# A nanobody against a Brachyspira tetratricopeptide repeat protein

The target is a tetratricopeptide repeat protein from Brachyspira, possibly a single domain of it.

Target sequence: MTPDYTNAYGNRGSAKDELGQYKEAIKDYDKAIELEPNTAYLHNDRGWVKKNAGLYKEALKDYKKALELDSDNEYAKSNIANLKKEHGLK

Starting nanobody: QVQLQESGGGLVQAGGSLRLSCTASGRIRYSGPMGWFRQAPGKDREFVAAIRRGDGKTDNAGSVKGRFTISRDNAKNTVYLQMNSLKPEDTAVYYCAASIFYGLNIEEDYLYWGQGTQVTVSS

Predicted complex (target, then binder):
């Protein structure tokens, strides 16, 4: 049974993010994205963890990639707007 | 801290319709599923329907397939459950829930729960 390996890494990353283990969470999302590089929500979610880790410029790149893959991604749009507002990025 | 607020429950005649809403507030990961579980008196809580907000993938319990439709409005952090062709066996407390994971119908993955809204379907 192989179809859930991407979700398993994403889930592990999400659990680590919840525990504040941001750098380890990013590594899990890196693996999920390696397995499914064109899945927009994975890029958005890695960006979310990077933001929690204080890596704002890297988070912005992930959110922009999510929008490139899905131009209607409301979460990526909102996350970009919040980064610009809260941290002065562009 | 995530807070989930349900609305739209009530009393309805068999064959009728209701629309439940659930709005999330607080620090919630936006891409994971939000959905509905229900608990009838004397029964275990059961999965009803969920939508993965990141890509819109849905799942419905077999007992409600074709009658209930789940949808999302991500700009409002809200999911909706349109319940049509209601039957007395749909009577239950309906709970909104949100998962931190990507799987849709595993109750144990749902970490955040609303207080529940009563749906009563009379014959």
């Amino acid at each position: 049974m192989t179809p859930d390996y991407t979700n398993a890494y994403g889930n592990r990353g999400s659990a680590k993010d919840e525990l504040g283990q941001y750098k380890e969470a990013i590594k899990d999302y890196d693996k999920a994205i390696e397995l499914e590089p064109n899945t927009a929500y994975l890029h958005n979610d890695r960006g979310w963890v990077k933001k929690n880790a204080g890596l704002y410029k890297e988070a912005l790149k992930d959110y922009k990639k999510a929008l490139e893959l899905d131009s209607d991604n409301e979460y990526a749009k909102s996350n970009i707007a919040n980064l610009k507002k809260e941290h002065g990025l562009k | 801290q995530v807070q989930l607020q349900e609305s739209g429950g009530g009393l309805v005649q068999a064959g009728g319709s209701l629309r439940l809403s659930c709005t999330a507030s607080g620090r919630i990961r936006y891409s994971g599923p939000m959905g509905w579980f229900r608990q009838a008196p004397g029964k275990d809580r059961e999965f009803v329907a969920a939508i993965r907000r990141g890509d819109g993938k849905t799942d419905n319990a077999g007992s409600v397939k074709g009658r209930f439709t789940i949808s999302r409005d991500n700009a409002k952090n809200t999911v909706y459950l349109q319940m049509n062709s209601l039957k007395p066996e749909d009577t239950a407390v309906y709970y909104c829930a949100a998962s931190i994971f990507y799987g849709l119908n595993i109750e144990e993955d749902y970490l955040y729960w609303g207080q529940g809204t009563q749906v009563t379907v009379s014959s």

All structures and binding effects here come from computation, not measurement. Numbering runs sequentially along each chain rather than following an antibody scheme.

The nanobody sits on a largely helical surface. In CDR1, R27, R29 and Y30 gather around the target's W48, with R29 also pairing with its D17, while S31 hydrogen-bonds to its D45. CDR2 meets target Y41 through D55. In CDR3, F101 lies against target N11 and A15, and Y102 reaches target G10, Y29, Y41 and D45.

Each candidate is built on the best design so far, called the reference, and compared with it. Replacements are always in the nanobody.

## 1. R53M

R53M in CDR2 is a predicted gain and enters the reference. The arginine only grazes target Y75, whereas methionine packs against it. A flexible, nonpolar side chain probably suits that aromatic ring better than a charged one.

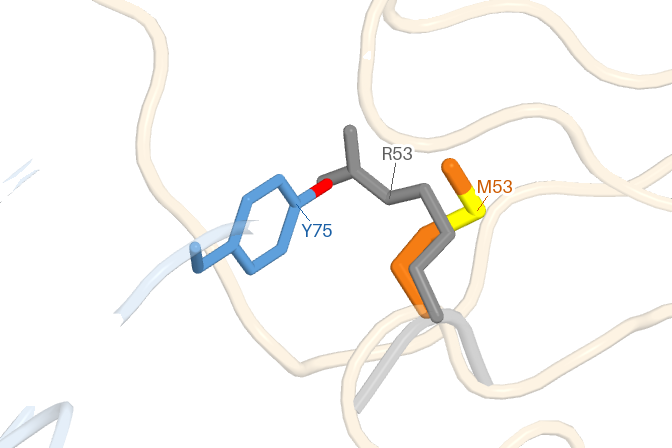
R53M beside target Y75, with the old side chain gray, the new one orange and target residues blue. The close-ups each come from a single predicted structure, whose polar contacts are dashed; some don't hold up in repeat predictions, and the text doesn't count them.

## 2. S31K

With S31K in CDR1, the modelled interface deteriorates sharply. Serine packs on target Y41 and hydrogen-bonds to D45, but lysine hardly reaches that aspartate, and the nanobody's R29 loses its salt bridge to it. Despite its complementary charge, lysine seems too long for this spot.

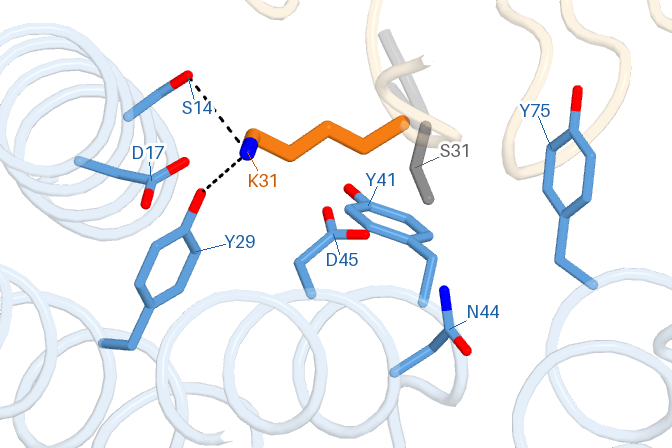
S31K with target residues including Y41 and D45.

## 3. R27L, S31R and F101V

Together, R27L, S31R and F101V are predicted to be very damaging. No reliable pose emerges, so the new contacts are unknown. The candidate puts another long cation at 31 and shrinks the side chain covering target N11 and A15, but the effects cannot be separated.

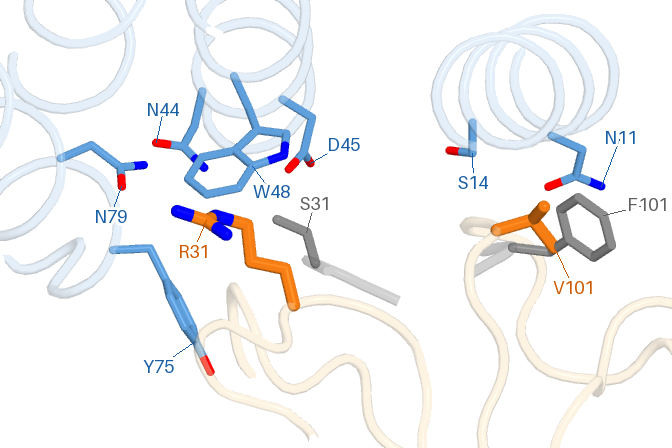
S31R and F101V with target residues including N11, S14 and D45.

## 4. D55E

D55E in CDR2 is inferior by the score. Both acids pack against target Y41 and differ by just one methylene, so the contacts do not explain the loss.

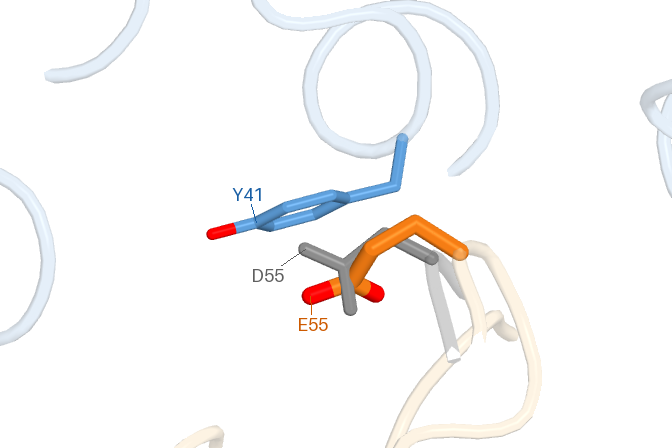
D55E beside target Y41.

## 5. Y102G

Y102G in CDR3 makes the nanobody far less likely to bind, by the model. The tyrosine packs against target G10, N11, Y29 and Y41 and hydrogen-bonds to the target's Y29 and D45. With glycine the nanobody has no dependable placement, suggesting that this side chain anchors it.

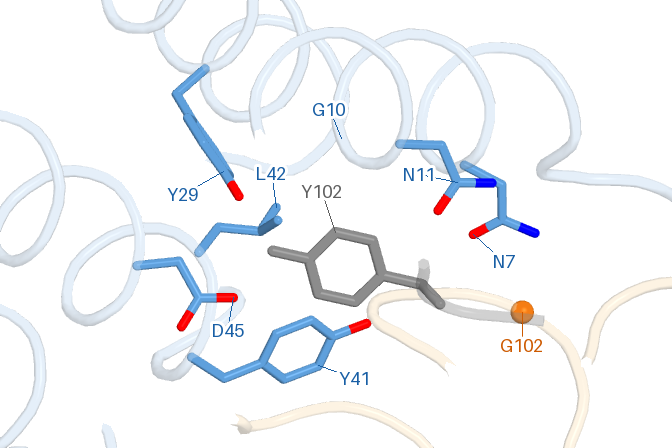
Y102G with target residues including G10, N11, Y29, Y41 and D45.

## 6. Y102L

Y102L brings a large predicted loss. Leucine keeps the backbone hydrogen bond to target N11 and packs on N7 and Y41, but cannot hydrogen-bond to the target's Y29 or D45. Hydrophobic bulk alone apparently cannot stand in for a ring tipped with a hydroxyl.

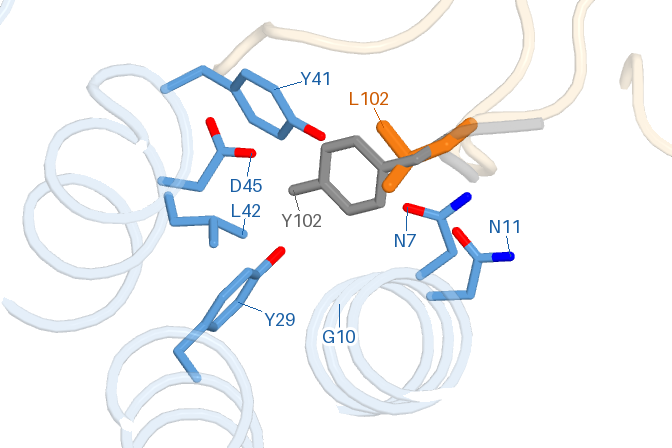
Y102L with target residues including N7, N11, Y29, Y41 and D45.

## 7. S31H, M53W and K57N

The modelled interface deteriorates with S31H, M53W and K57N. Histidine trades serine's contacts for new ones around target G10, N11, S14 and Y29, while the nanobody's Y102 loses its hydrogen bond to that target tyrosine. Tryptophan packs on target Y75 as methionine does, and position 57 makes no lasting contact either way. Histidine may be intruding on the anchor, though it does not act alone here.

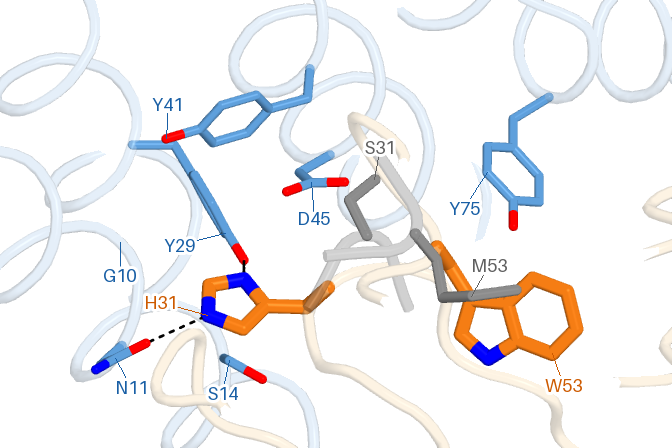
S31H and M53W with target residues including N11, Y29 and Y75.

## 8. S31H

On its own, S31H is predicted to be damaging. Histidine hydrogen-bonds to target S14 and D45 but gives up the packing on Y41. The nanobody's R29 also leaves target D45 and W48 for D17. The added bulk seems to rearrange the loop at a cost that the new bonds do not repay.

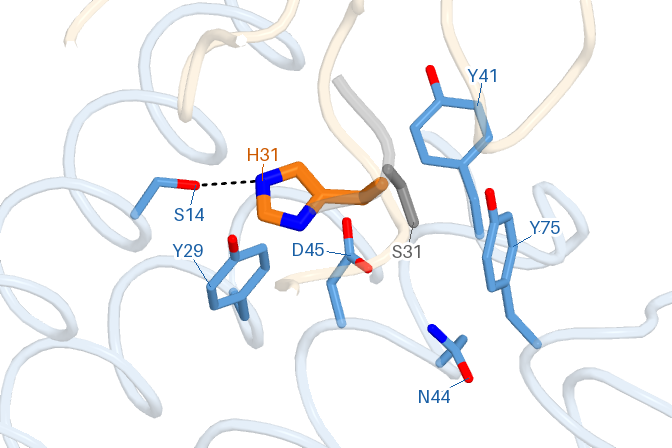
S31H with target residues including S14, Y41 and D45.

## 9. R29L, S31G and Y112E

The candidate carrying R29L, S31G and Y112E is far inferior by the score. Leucine loses arginine's salt bridge to target D45 and its packing on W48, while glycine holds that aspartate only through its backbone. In CDR3, glutamate drops the tyrosine's hydrogen bond to target E18. All three remove side-chain interactions with acidic residues, and any could contribute.

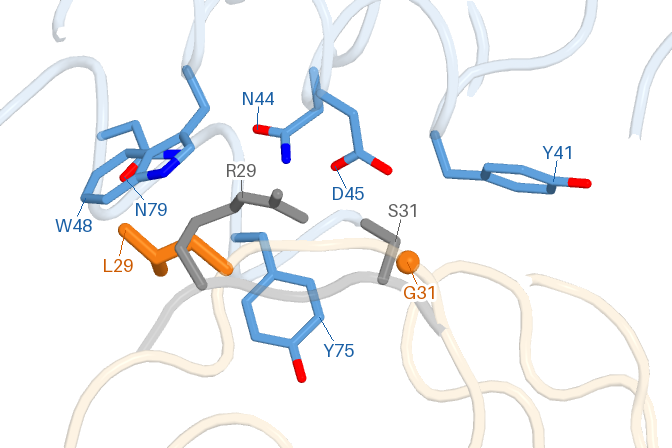
R29L and S31G with target residues including Y41, D45 and W48.

## 10. R29Y, S31N and F101Y

Combining R29Y, S31N and F101Y gives a heavy predicted loss. The model cannot place this candidate with confidence. Removing the charge that pairs with target D45 is a plausible cause, but so is enlarging either of the other side chains.

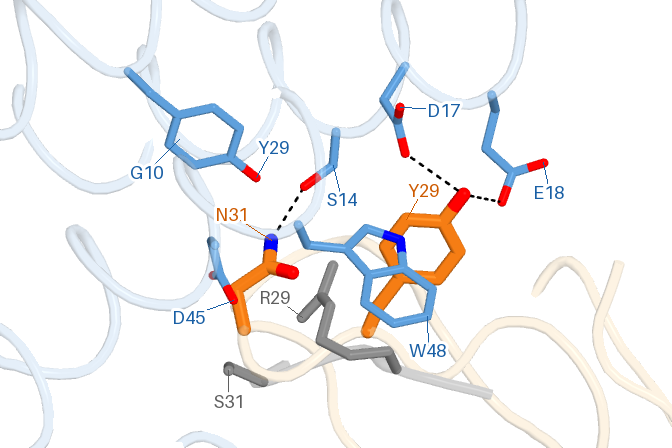
R29Y and S31N with target residues including D17, D45 and W48.

## 11. M53Q

M53Q leaves the nanobody less likely to bind, by the model. Glutamine still packs on target Y75 and even adds a hydrogen bond to it. As with the original arginine, a polar group may be costlier to strip of water than methionine's thioether.

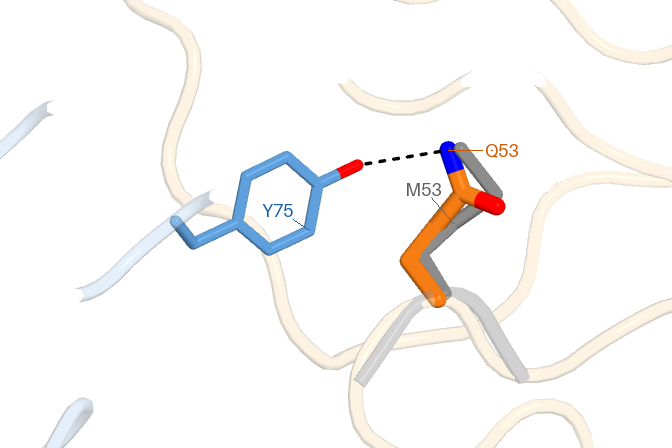
M53Q beside target Y75.

## 12. G54N

G54N in CDR2 is a predicted loss. Asparagine packs on target Y41, which glycine only brushes, but the nanobody's S31 loses that ring and its Y102 loses packing on target N11 and Y29. The new contact appears to come at the expense of more useful ones.

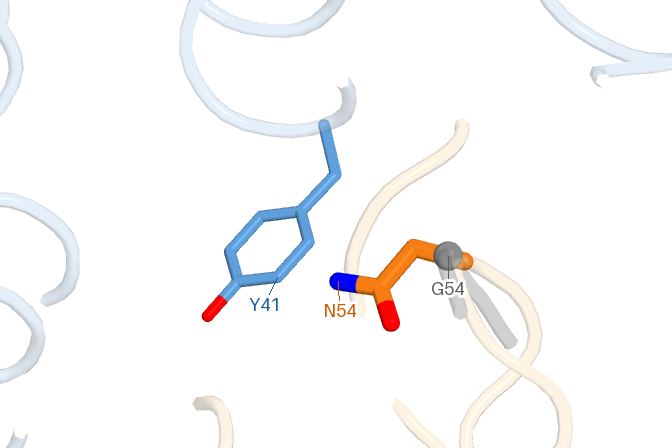
G54N beside target Y41.

## 13. I28S, Y30R and I100Y

With I28S, Y30R and I100Y the modelled interface improves, and all three join the reference. In the previous reference, I28 and Y30 scarcely touch the target. Now S28 and R30 both pack on target W48, and R30 forms salt bridges with D17 and E18. The nanobody's R29 leaves target D45 and W48 for N44 and Y75, while Y100 keeps isoleucine's contacts with target S14 and E18. The new charge pairing is an attractive explanation, but no replacement is tested alone.

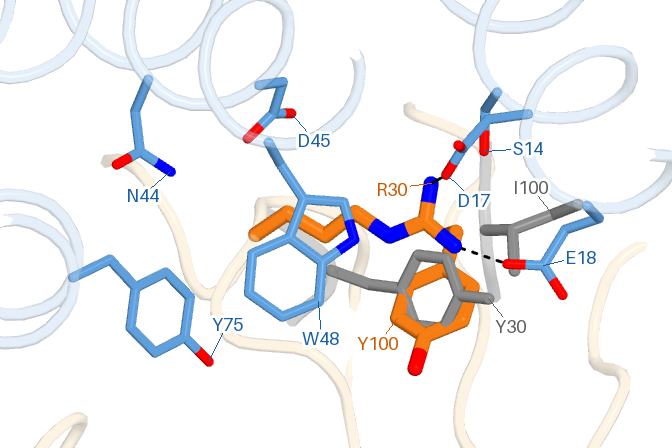
Y30R and I100Y with target residues including S14, D17, E18 and W48.

## 14. P33A

P33A in CDR1 is predicted to be advantageous and is carried forward. Neither residue holds a steady contact with the target, so the contacts offer no explanation. Releasing proline's backbone constraint might let the loop settle more comfortably.

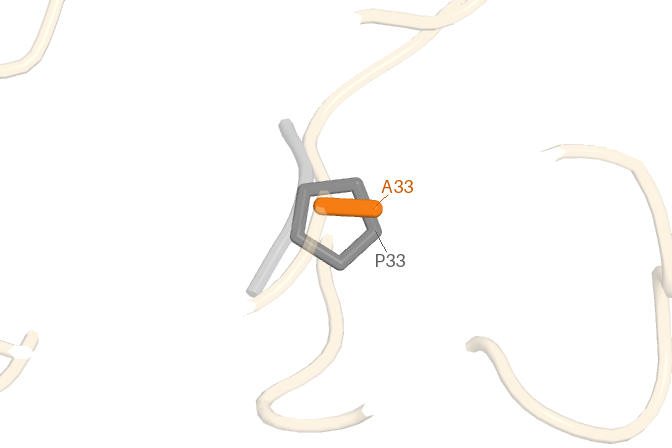
P33A, with no target residue near enough to be drawn.

## 15. R30F, D55A and Y102F

R30F, D55A and Y102F together are far inferior by the score. No trustworthy pose is found. The candidate lacks the charge that pairs with target D17 and E18, most of a side chain facing Y41, and the hydroxyl serving the target's Y29 and D45. Their separate costs are unknown.

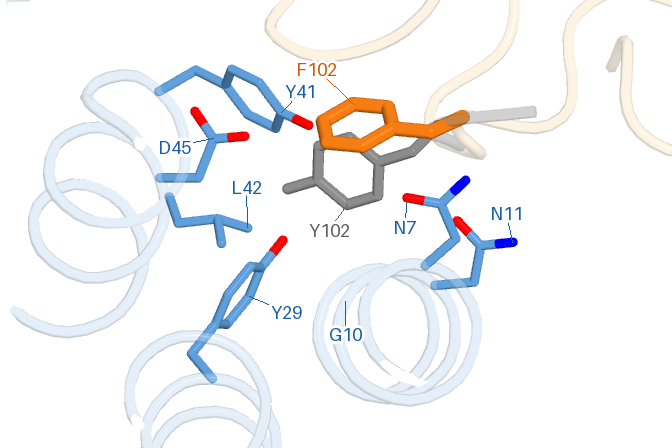
Y102F overlaid on the reference pose, with target residues including Y29, Y41 and D45.

## 16. R30L, S31K and M53F

The modelled interface deteriorates badly with R30L, S31K and M53F. Leucine keeps none of arginine's contacts, and lysine takes over the salt bridges to target D17 and E18. Phenylalanine still packs on target Y75, but the nanobody's S28 loses target W48 and its R29 loses N44. Reaching the acidic pair is evidently not enough when the surrounding CDR1 contacts change.

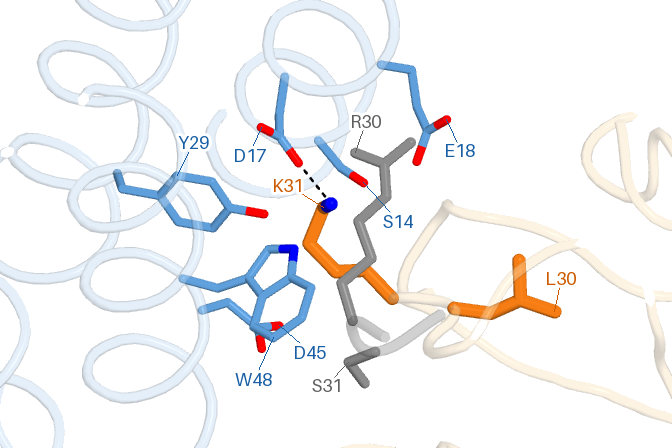
S31K and R30L, with the old binder overlaid on the new pose and target residues including D17, E18 and W48.

## 17. S28T

S28T in CDR1 is predicted to be damaging. Both residues pack on target W48, although the nanobody's F101 loses target A15. The extra methyl may shift the fit, but the local contacts show no clear cause.

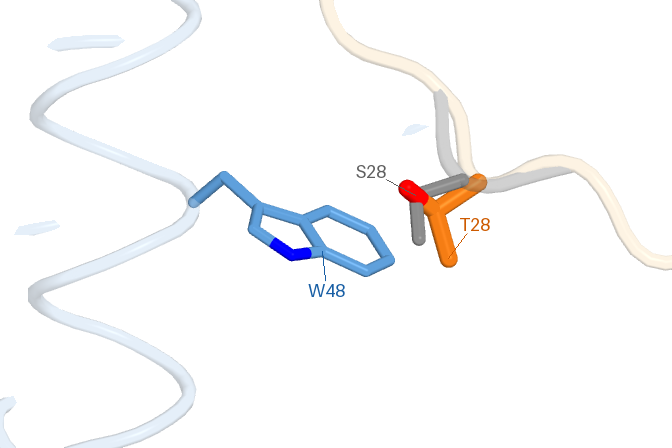
S28T beside target W48.

## 18. S31N

With S31N the nanobody is less likely to bind, by the model. Asparagine preserves the packing on target Y41 and the backbone hydrogen bond to D45. However, the nanobody's R52 loses that ring, and its Y102 loses both packing and hydrogen bonding to target Y29. Even modest growth at 31 seems to disturb the neighbours.

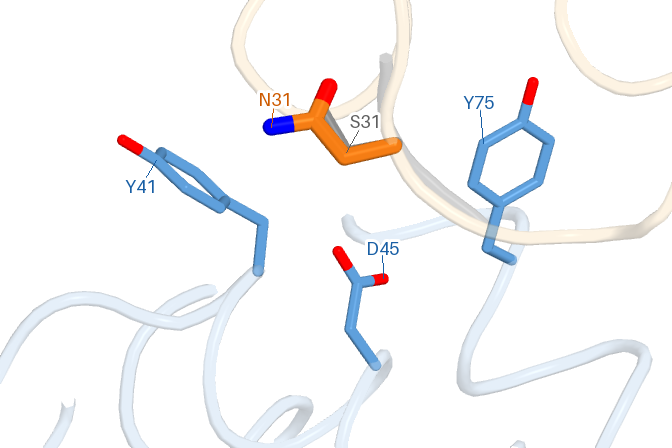
S31N with target Y41, D45 and Y75.

## The final design

The best design is candidate 14, carrying I28S, Y30R, P33A, R53M and I100Y. It is far superior to the start by the score, and its interface is predicted with confidence.

Final sequence: QVQLQESGGGLVQAGGSLRLSCTASGRSRRSGAMGWFRQAPGKDREFVAAIRMGDGKTDNAGSVKGRFTISRDNAKNTVYLQMNSLKPEDTAVYYCAASYFYGLNIEEDYLYWGQGTQVTVSS

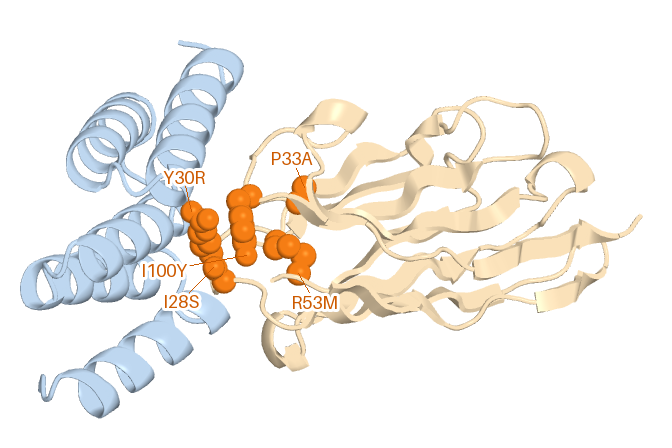
The final complex, with the target pale blue, the nanobody pale orange and side chains that differ from the start as orange spheres.

## What this target wants

The predictions favor tyrosine at nanobody position 102, packed among target G10, Y29 and Y41 and hydrogen-bonded to its Y29 and D45. They also favor serine at 31, where lysine, histidine and asparagine each do worse alone. In CDR2, methionine at 53 suits target Y75, while glycine at 54 and aspartate at 55 beat the larger residues tried beside target Y41.

In CDR1, serine at 28 is preferred to threonine against target W48, and alanine at 33 to proline. Arginine at 30 serves target D17 and E18, with R29, Y100 and F101 completing the nanobody's main contacts, though these four are supported only by combined replacements.

The model argues against trimming the anchoring tyrosine, enlarging the small residues around it, or putting a polar side chain at 53. An added hydrogen bond or salt bridge is no assurance of a predicted gain, especially when it displaces existing contacts.